Researcher: The target is a TonB C-terminal domain-containing protein from Lysobacter: MLARQLFIASPRLGALLASGLLAALAAGCGPRDADQPIVPSTPLRAVDTPPPDYPAEIGCDQIGGKVVLQLTVGPEGKPTKATVLTSSKTQALDDAAVKGVQRWRFEAATRNGKPVATDIQVPVTFHPPADRPAHCGPA

The starting minibinder is: QEVYVDPDVYENDNGYLVMRVYLYEEDDDDEPLFELIKKDKDADEDDFEGYDFYYDPKTGIPILSIDQ

Here is the predicted structure of the unmutated complex.
Amino acid sequence: MLARQLFIASPRLGALLASGLLAALAAGCGPRDADQPIVPSTPLRAVDTPPPDYPAEIGCDQIGGKVVLQLTVGPEGKPTKATVLTSSKTQALDDAAVKGVQRWRFEAATRNGKPVATDIQVPVTFHPPADRPAHCGPA
Amino acid sequence: QEVYVDPDVYENDNGYLVMRVYLYEEDDDDEPLFELIKKDKDADEDDFEGYDFYYDPKTGIPILSIDQ
């Protein structure tokens, strides 16, 4: 007559038939399908990603180049790994790119409401300053 | 082989500009691949200059290109 009496007696005892019966009822309904909202996935969001600074030590040299980084953004929205995939062939530019991305901040991507680590690639194209700094002397 | 993505720029409910990038143009999916937000109410679309978006079609890995 009342399957609820078995249900009620089962939850308070914790170890007995309630565990088995509750598991059967929960299995019949599927785990949390009825009571859980669908949590949409969310994308990685860049919040503060200033371009890497042109390195001052070569500021007079009129050197440009392209560095390709692989950047891992951790579940807390911070870079956890930055590696040079393709060197600019100018160490100062490669180092400036790696240093520049360390201060970047993101909102992590989520799946099922859980923040996840995300890999991105970051090609950085450096142009030398259009005007040479005054301390460089005459061109 | 990188694939260029032409992003959408819009103003969110907080008045901030957001650049949205979708993985595939033929799929009008509501789930963007990547977003860039400018948390500065004086920002405009020119503040997104120097940022271009691509993706690797084999892996779906986003590529944020910076022209500095």

Modeller: All structures and outcomes here are computed predictions, with no experiment to confirm them.

Researcher: The binder's loop residue K39 rests on target V47 and forms a salt bridge with E107. What does K39→Y do?

Modeller: The design is predicted to bind worse, and its placement on the target is uncertain. Tyrosine gives up the positive charge, apparently without compensation in this setting. The starting sequence remains the working design.

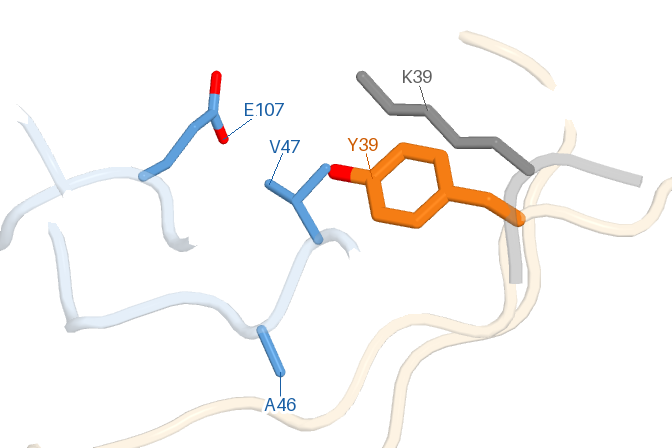
K39→Y is shown near target A46, V47 and E107, with the old side chain gray, the new one orange and target residues blue. Here and below, any dashes link polar atoms that lie close in one sampled model; a bond that most other predictions lack is treated as absent in the text.

Researcher: Binder Y51, on strand 4, hydrogen-bonds to the backbone of target T49 and lies against P51. How does Y51→H fare?

Modeller: Predicted affinity is far lower, and no reliable complex emerges. Histidine is shorter and more polar, so it may be unable to reach that backbone while covering the proline.

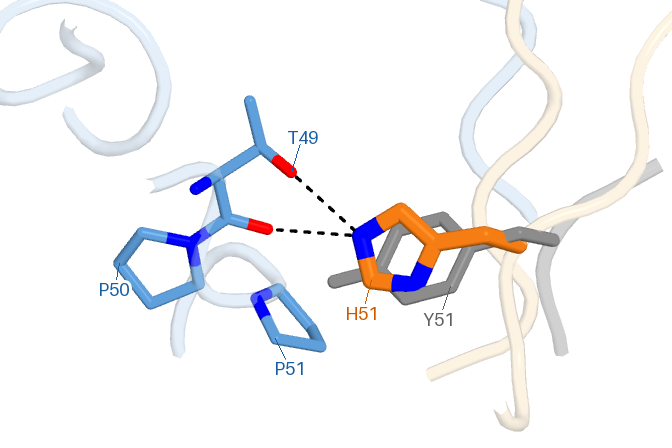
Y51→H appears beside target T49, P50 and P51.

Researcher: On binder strand 3, L33 only grazes target P43 and L44. What about L33→R?

Modeller: It is inferior by the score, with no dependable binding position. Leucine's faint contacts don't explain the loss; it may instead support the binder's own structure.

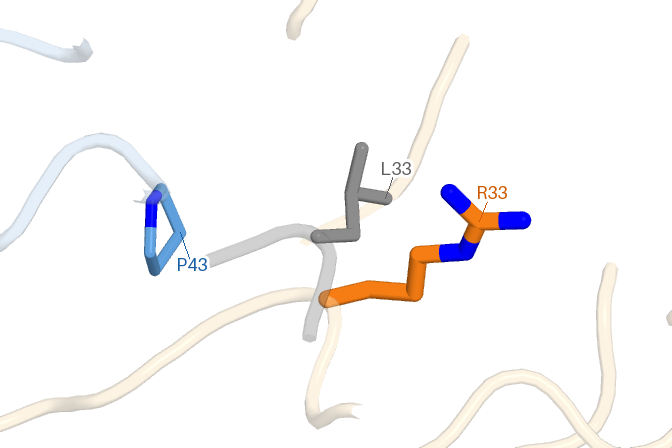
L33→R is overlaid on the earlier design's pose beside target P43.

Researcher: Its loop neighbour P32 sits against target P43. What happens with P32→M?

Modeller: That design is expected to be a much weaker binder, and its contacts are uncertain. Proline restricts the backbone and may shape the approach to strand 3 in a way flexible methionine cannot.

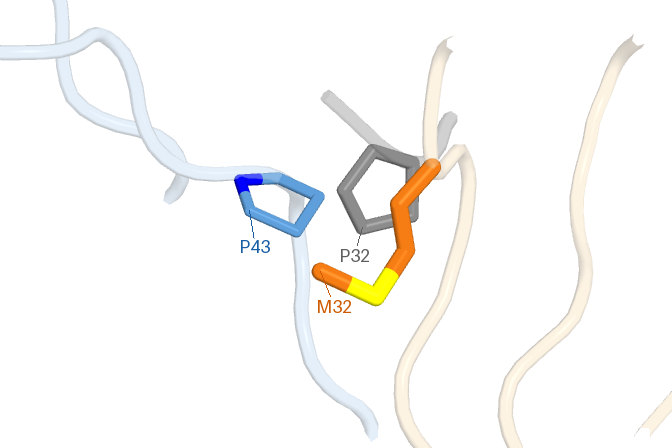
P32→M is laid onto the earlier pose next to target P43.

Researcher: F34→M/L36→V changes two residues on binder strand 3. F34 contacts target L44, A46 and F106, while L36 touches A46. What is the result?

Modeller: The pair is predicted to bind better and becomes the working design. M34 keeps target L44 and F106, leaves A46 and reaches I120, while V36 still touches A46.

The binder also shifts. Its Y51 now hydrogen-bonds to target T49 in place of the earlier bond to that residue's backbone, and its L64 meets target I120. Binder I66 gains target T49 but loses P51 and a backbone hydrogen bond with P123. Flexible methionine and smaller valine may settle more easily onto this hydrophobic surface, though neither substitution can be credited alone.

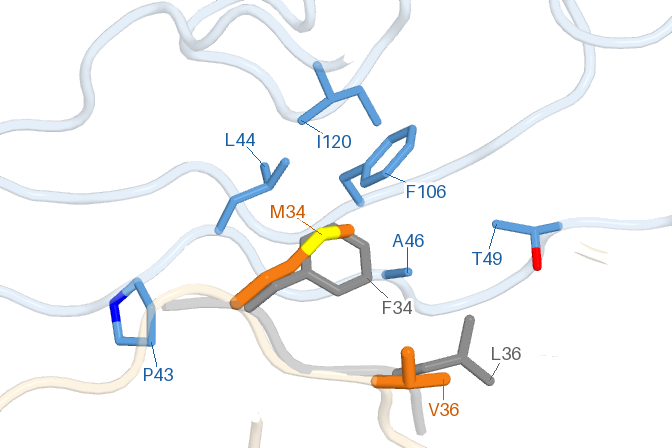
F34→M/L36→V is shown among target P43, L44, A46, T49, F106 and I120.

Researcher: Binder K39 still touches target V47 and pairs with E107. What does K39→Y do on this background?

Modeller: Here predicted affinity is higher, and the substitution is kept. Y39 lies against both V47 and E107 and hydrogen-bonds to the glutamate. The shifted pose may let the ring and its hydroxyl more than repay the lost salt bridge. The same substitution can thus have opposite effects depending on the residues around it.

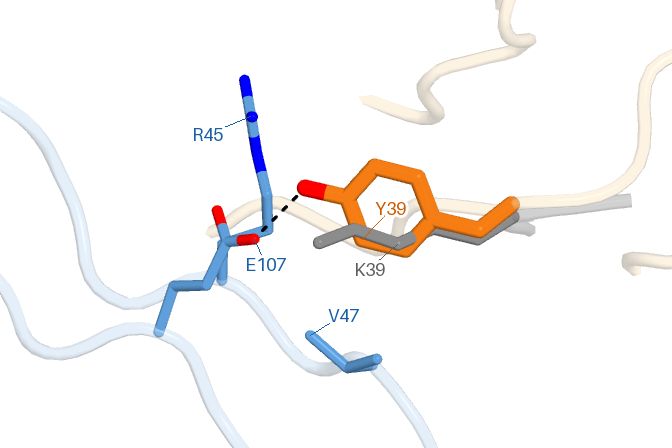
K39→Y appears with target R45, V47 and E107.

Researcher: With that tyrosine against target V47 and E107, what follows from Y39→P?

Modeller: The design is predicted to bind far worse and cannot be placed with confidence. Proline has neither the reach nor the hydroxyl of tyrosine, and it may also distort the loop.

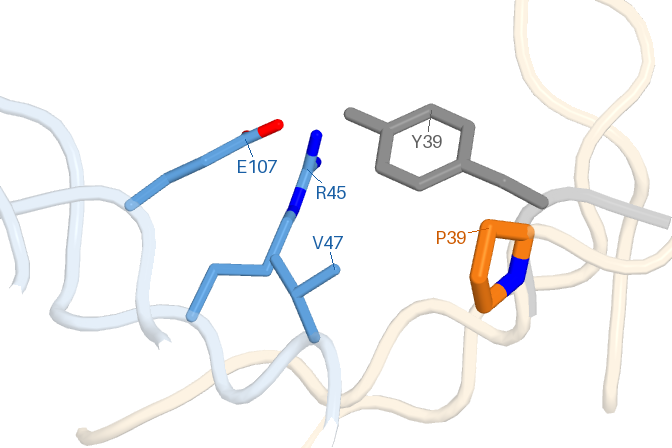
Y39→P is superimposed on the earlier pose near target R45, V47 and E107.

Researcher: On binder strand 5, I63 lies against target Q121 and P123. How does I63→K compare?

Modeller: It is expected to be a weaker binder. Lysine retains both contacts, but the binder's P62 and L64 lose touch with target I120. Branched isoleucine favors an extended strand, so it may help hold those neighbours in position.

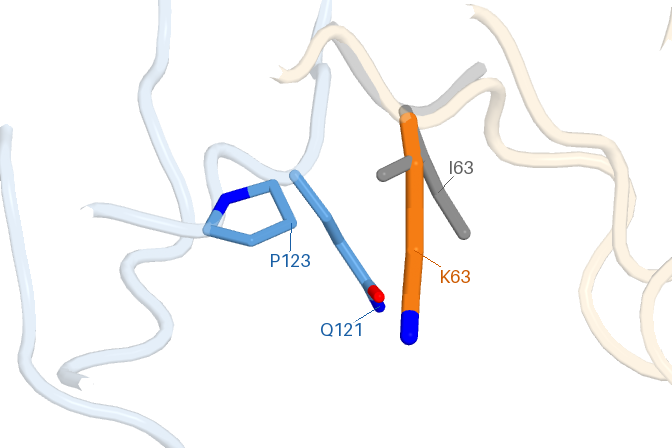
I63→K is drawn with target Q121 and P123.

Researcher: Binder M34 nestles among target L44, F106 and I120. What about M34→S?

Modeller: Predicted affinity is much lower, with no trustworthy pose. Small, polar serine probably leaves bare a hydrophobic patch that either methionine or phenylalanine can cover.

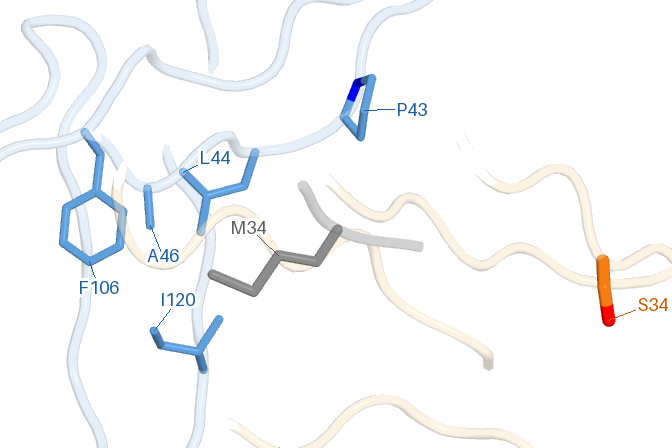
M34→S is overlaid on the earlier pose among target P43, L44, A46, F106 and I120.

Researcher: Binder E35 touches target P43 and R45, forms a salt bridge with R45, and makes backbone hydrogen bonds with L44 and A46. What does E35→R do?

Modeller: It is far inferior by the score, and the arrangement of the complex is uncertain. Reversing the charge likely turns attraction to R45 into repulsion, just where the two backbones pair.

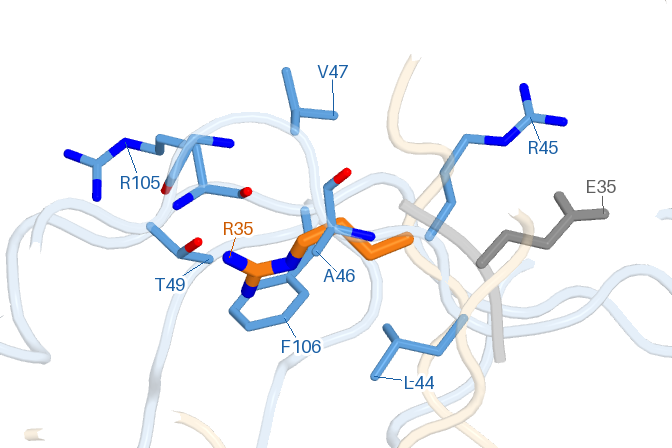
E35→R is laid onto the earlier pose with target L44 through T49, R45 among them, plus R105 and F106.

Researcher: And E35→D, which keeps a negative charge where glutamate meets target R45?

Modeller: This too is predicted to bind much worse, without a reliable pose. Charge alone seems insufficient. Aspartate is one carbon shorter and less suited to strands, so it may both miss the arginine and disturb the backbone pairing.

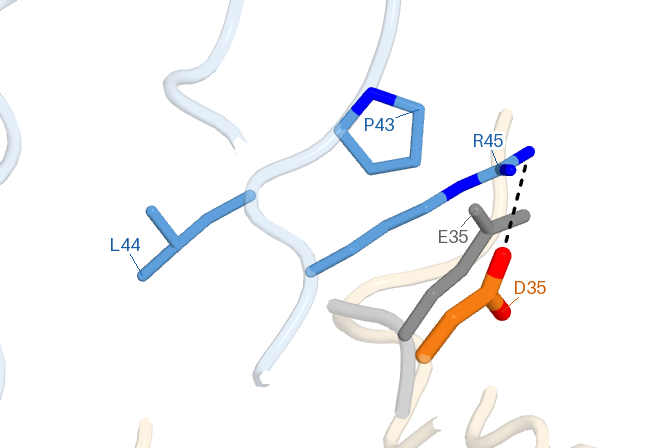
E35→D appears beside target P43, L44 and R45.

Researcher: Binder L33 now just brushes target P43, while binder I66 rests on target T49 and W104. How does L33→E/I66→F fare?

Modeller: A far weaker binder is expected, and its contacts cannot be read with confidence. Phenylalanine might crowd the space beside W104, or glutamate might unsettle strand 3. The design doesn't separate the two effects.

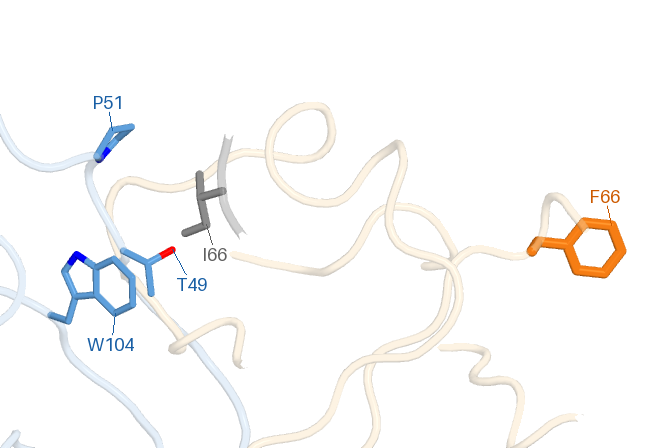
I66→F is superimposed on the earlier pose near target T49, P51 and W104.

Researcher: Y10, on binder strand 1, makes only marginal contact with target R45. What happens with Y10→W?

Modeller: Predicted affinity is far lower, and no clear binding mode emerges. So light a contact doesn't account for that. Perhaps the larger ring fits poorly within the binder.

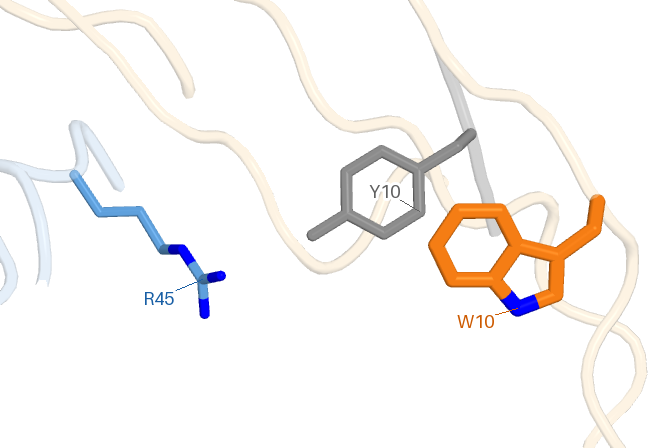
Y10→W is overlaid on the earlier pose beside target R45.

Researcher: Back at binder L33, with its glancing contact on target P43, what does L33→V give?

Modeller: A design that is far inferior by the score, with an uncertain pose. Again the contacts offer no explanation. Since both arginine and hydrophobic valine lose ground, leucine's particular shape may matter to the binder's fold.

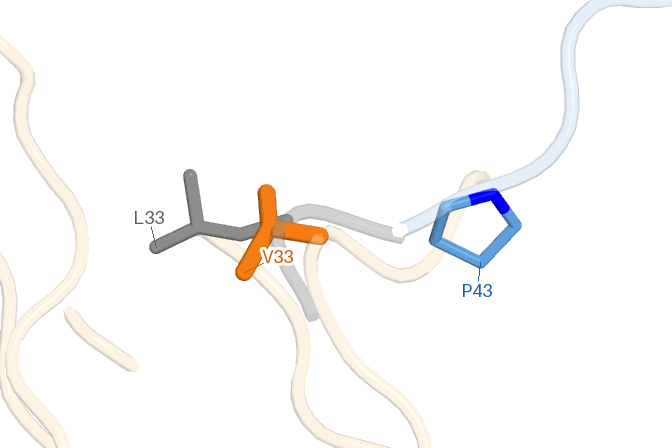
L33→V is shown next to target P43.

Researcher: Binder L64, on strand 5, touches target I120 and pairs its backbone with Q121. What about L64→G?

Modeller: It is expected to be a much weaker binder, with no dependable placement. Glycine can still make backbone hydrogen bonds, but it removes the hydrophobic side chain and probably loosens the strand.

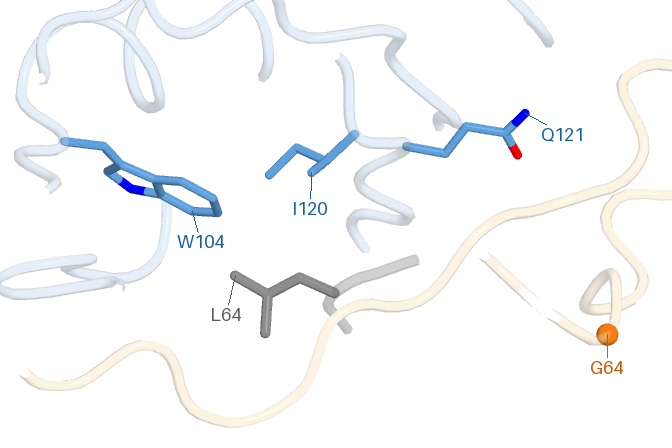
L64→G is laid onto the earlier pose near target W104, I120 and Q121.

Researcher: E31→Y/Y39→D alters two binder loop positions. E31 scarcely reaches target S41, while Y39 contacts V47 and hydrogen-bonds to E107. What is the outcome?

Modeller: The pair is predicted to bind worse, so the working design is unchanged. Y31 settles against S41, but D39 makes no lasting contact with the target. Losing the ring and bringing a negative charge near E107 is a plausible cause, though a cost from Y31 cannot be excluded.

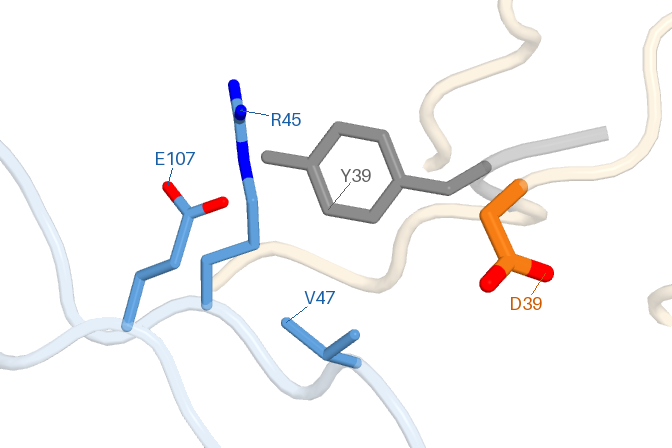
Y39→D appears with target R45, V47 and E107.

Researcher: The binder's C-terminal Q68 leans on target P51. What does Q68→Y do?

Modeller: Predicted affinity is higher, and this becomes the working design. Y68 covers target P50 and P51 and hydrogen-bonds to the backbone of T49. Aromatic rings sit well against proline, which may outweigh the contacts lost between binder V36 and target A46, and between binder L64 and target I120.

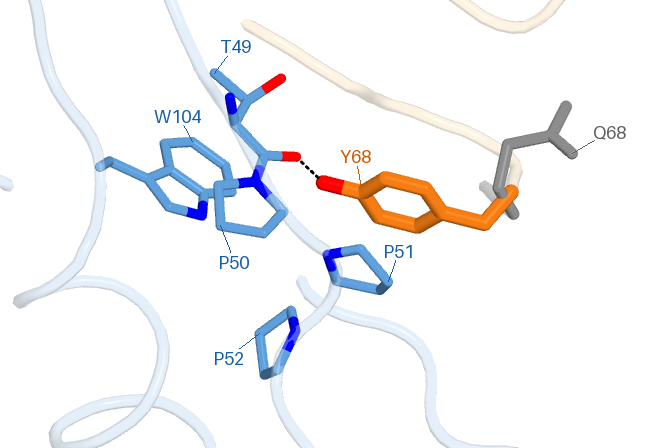
Q68→Y is shown with target T49, P50, P51, P52 and W104.

Researcher: Which design is best overall?

Modeller: The one carrying F34→M/L36→V/K39→Y/Q68→Y, which has a confidently modelled interface and is predicted to bind far better than the start: QEVYVDPDVYENDNGYLVMRVYLYEEDDDDEPLMEVIKYDKDADEDDFEGYDFYYDPKTGIPILSIDY

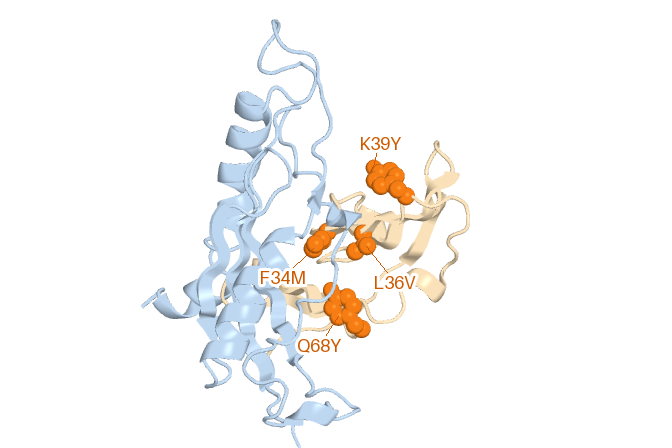
The final complex has the target in pale blue and the binder in pale orange, with side chains that differ from the start as orange spheres.

Researcher: What does this target want from a binder?

Modeller: The predictions favor backbone pairing along two stretches: binder E35 and I37 with target L44 and A46, and binder P62 and L64 with target Q121. They favor a sizeable hydrophobic residue at binder position 34, best as methionine together with V36, and glutamate at 35 facing target R45. Tyrosines suit positions 51 and 68, by target T49 and its neighbouring prolines, and position 39, by target V47 and E107, once M34 and V36 are present.

They also favor keeping binder P32, I63 and L64, along with Y10 and L33 despite their scant target contact. They disfavor shortening or reversing the charge of E35, a small polar residue at 34, proline at 39, histidine at 51, lysine at 63 and glycine at 64.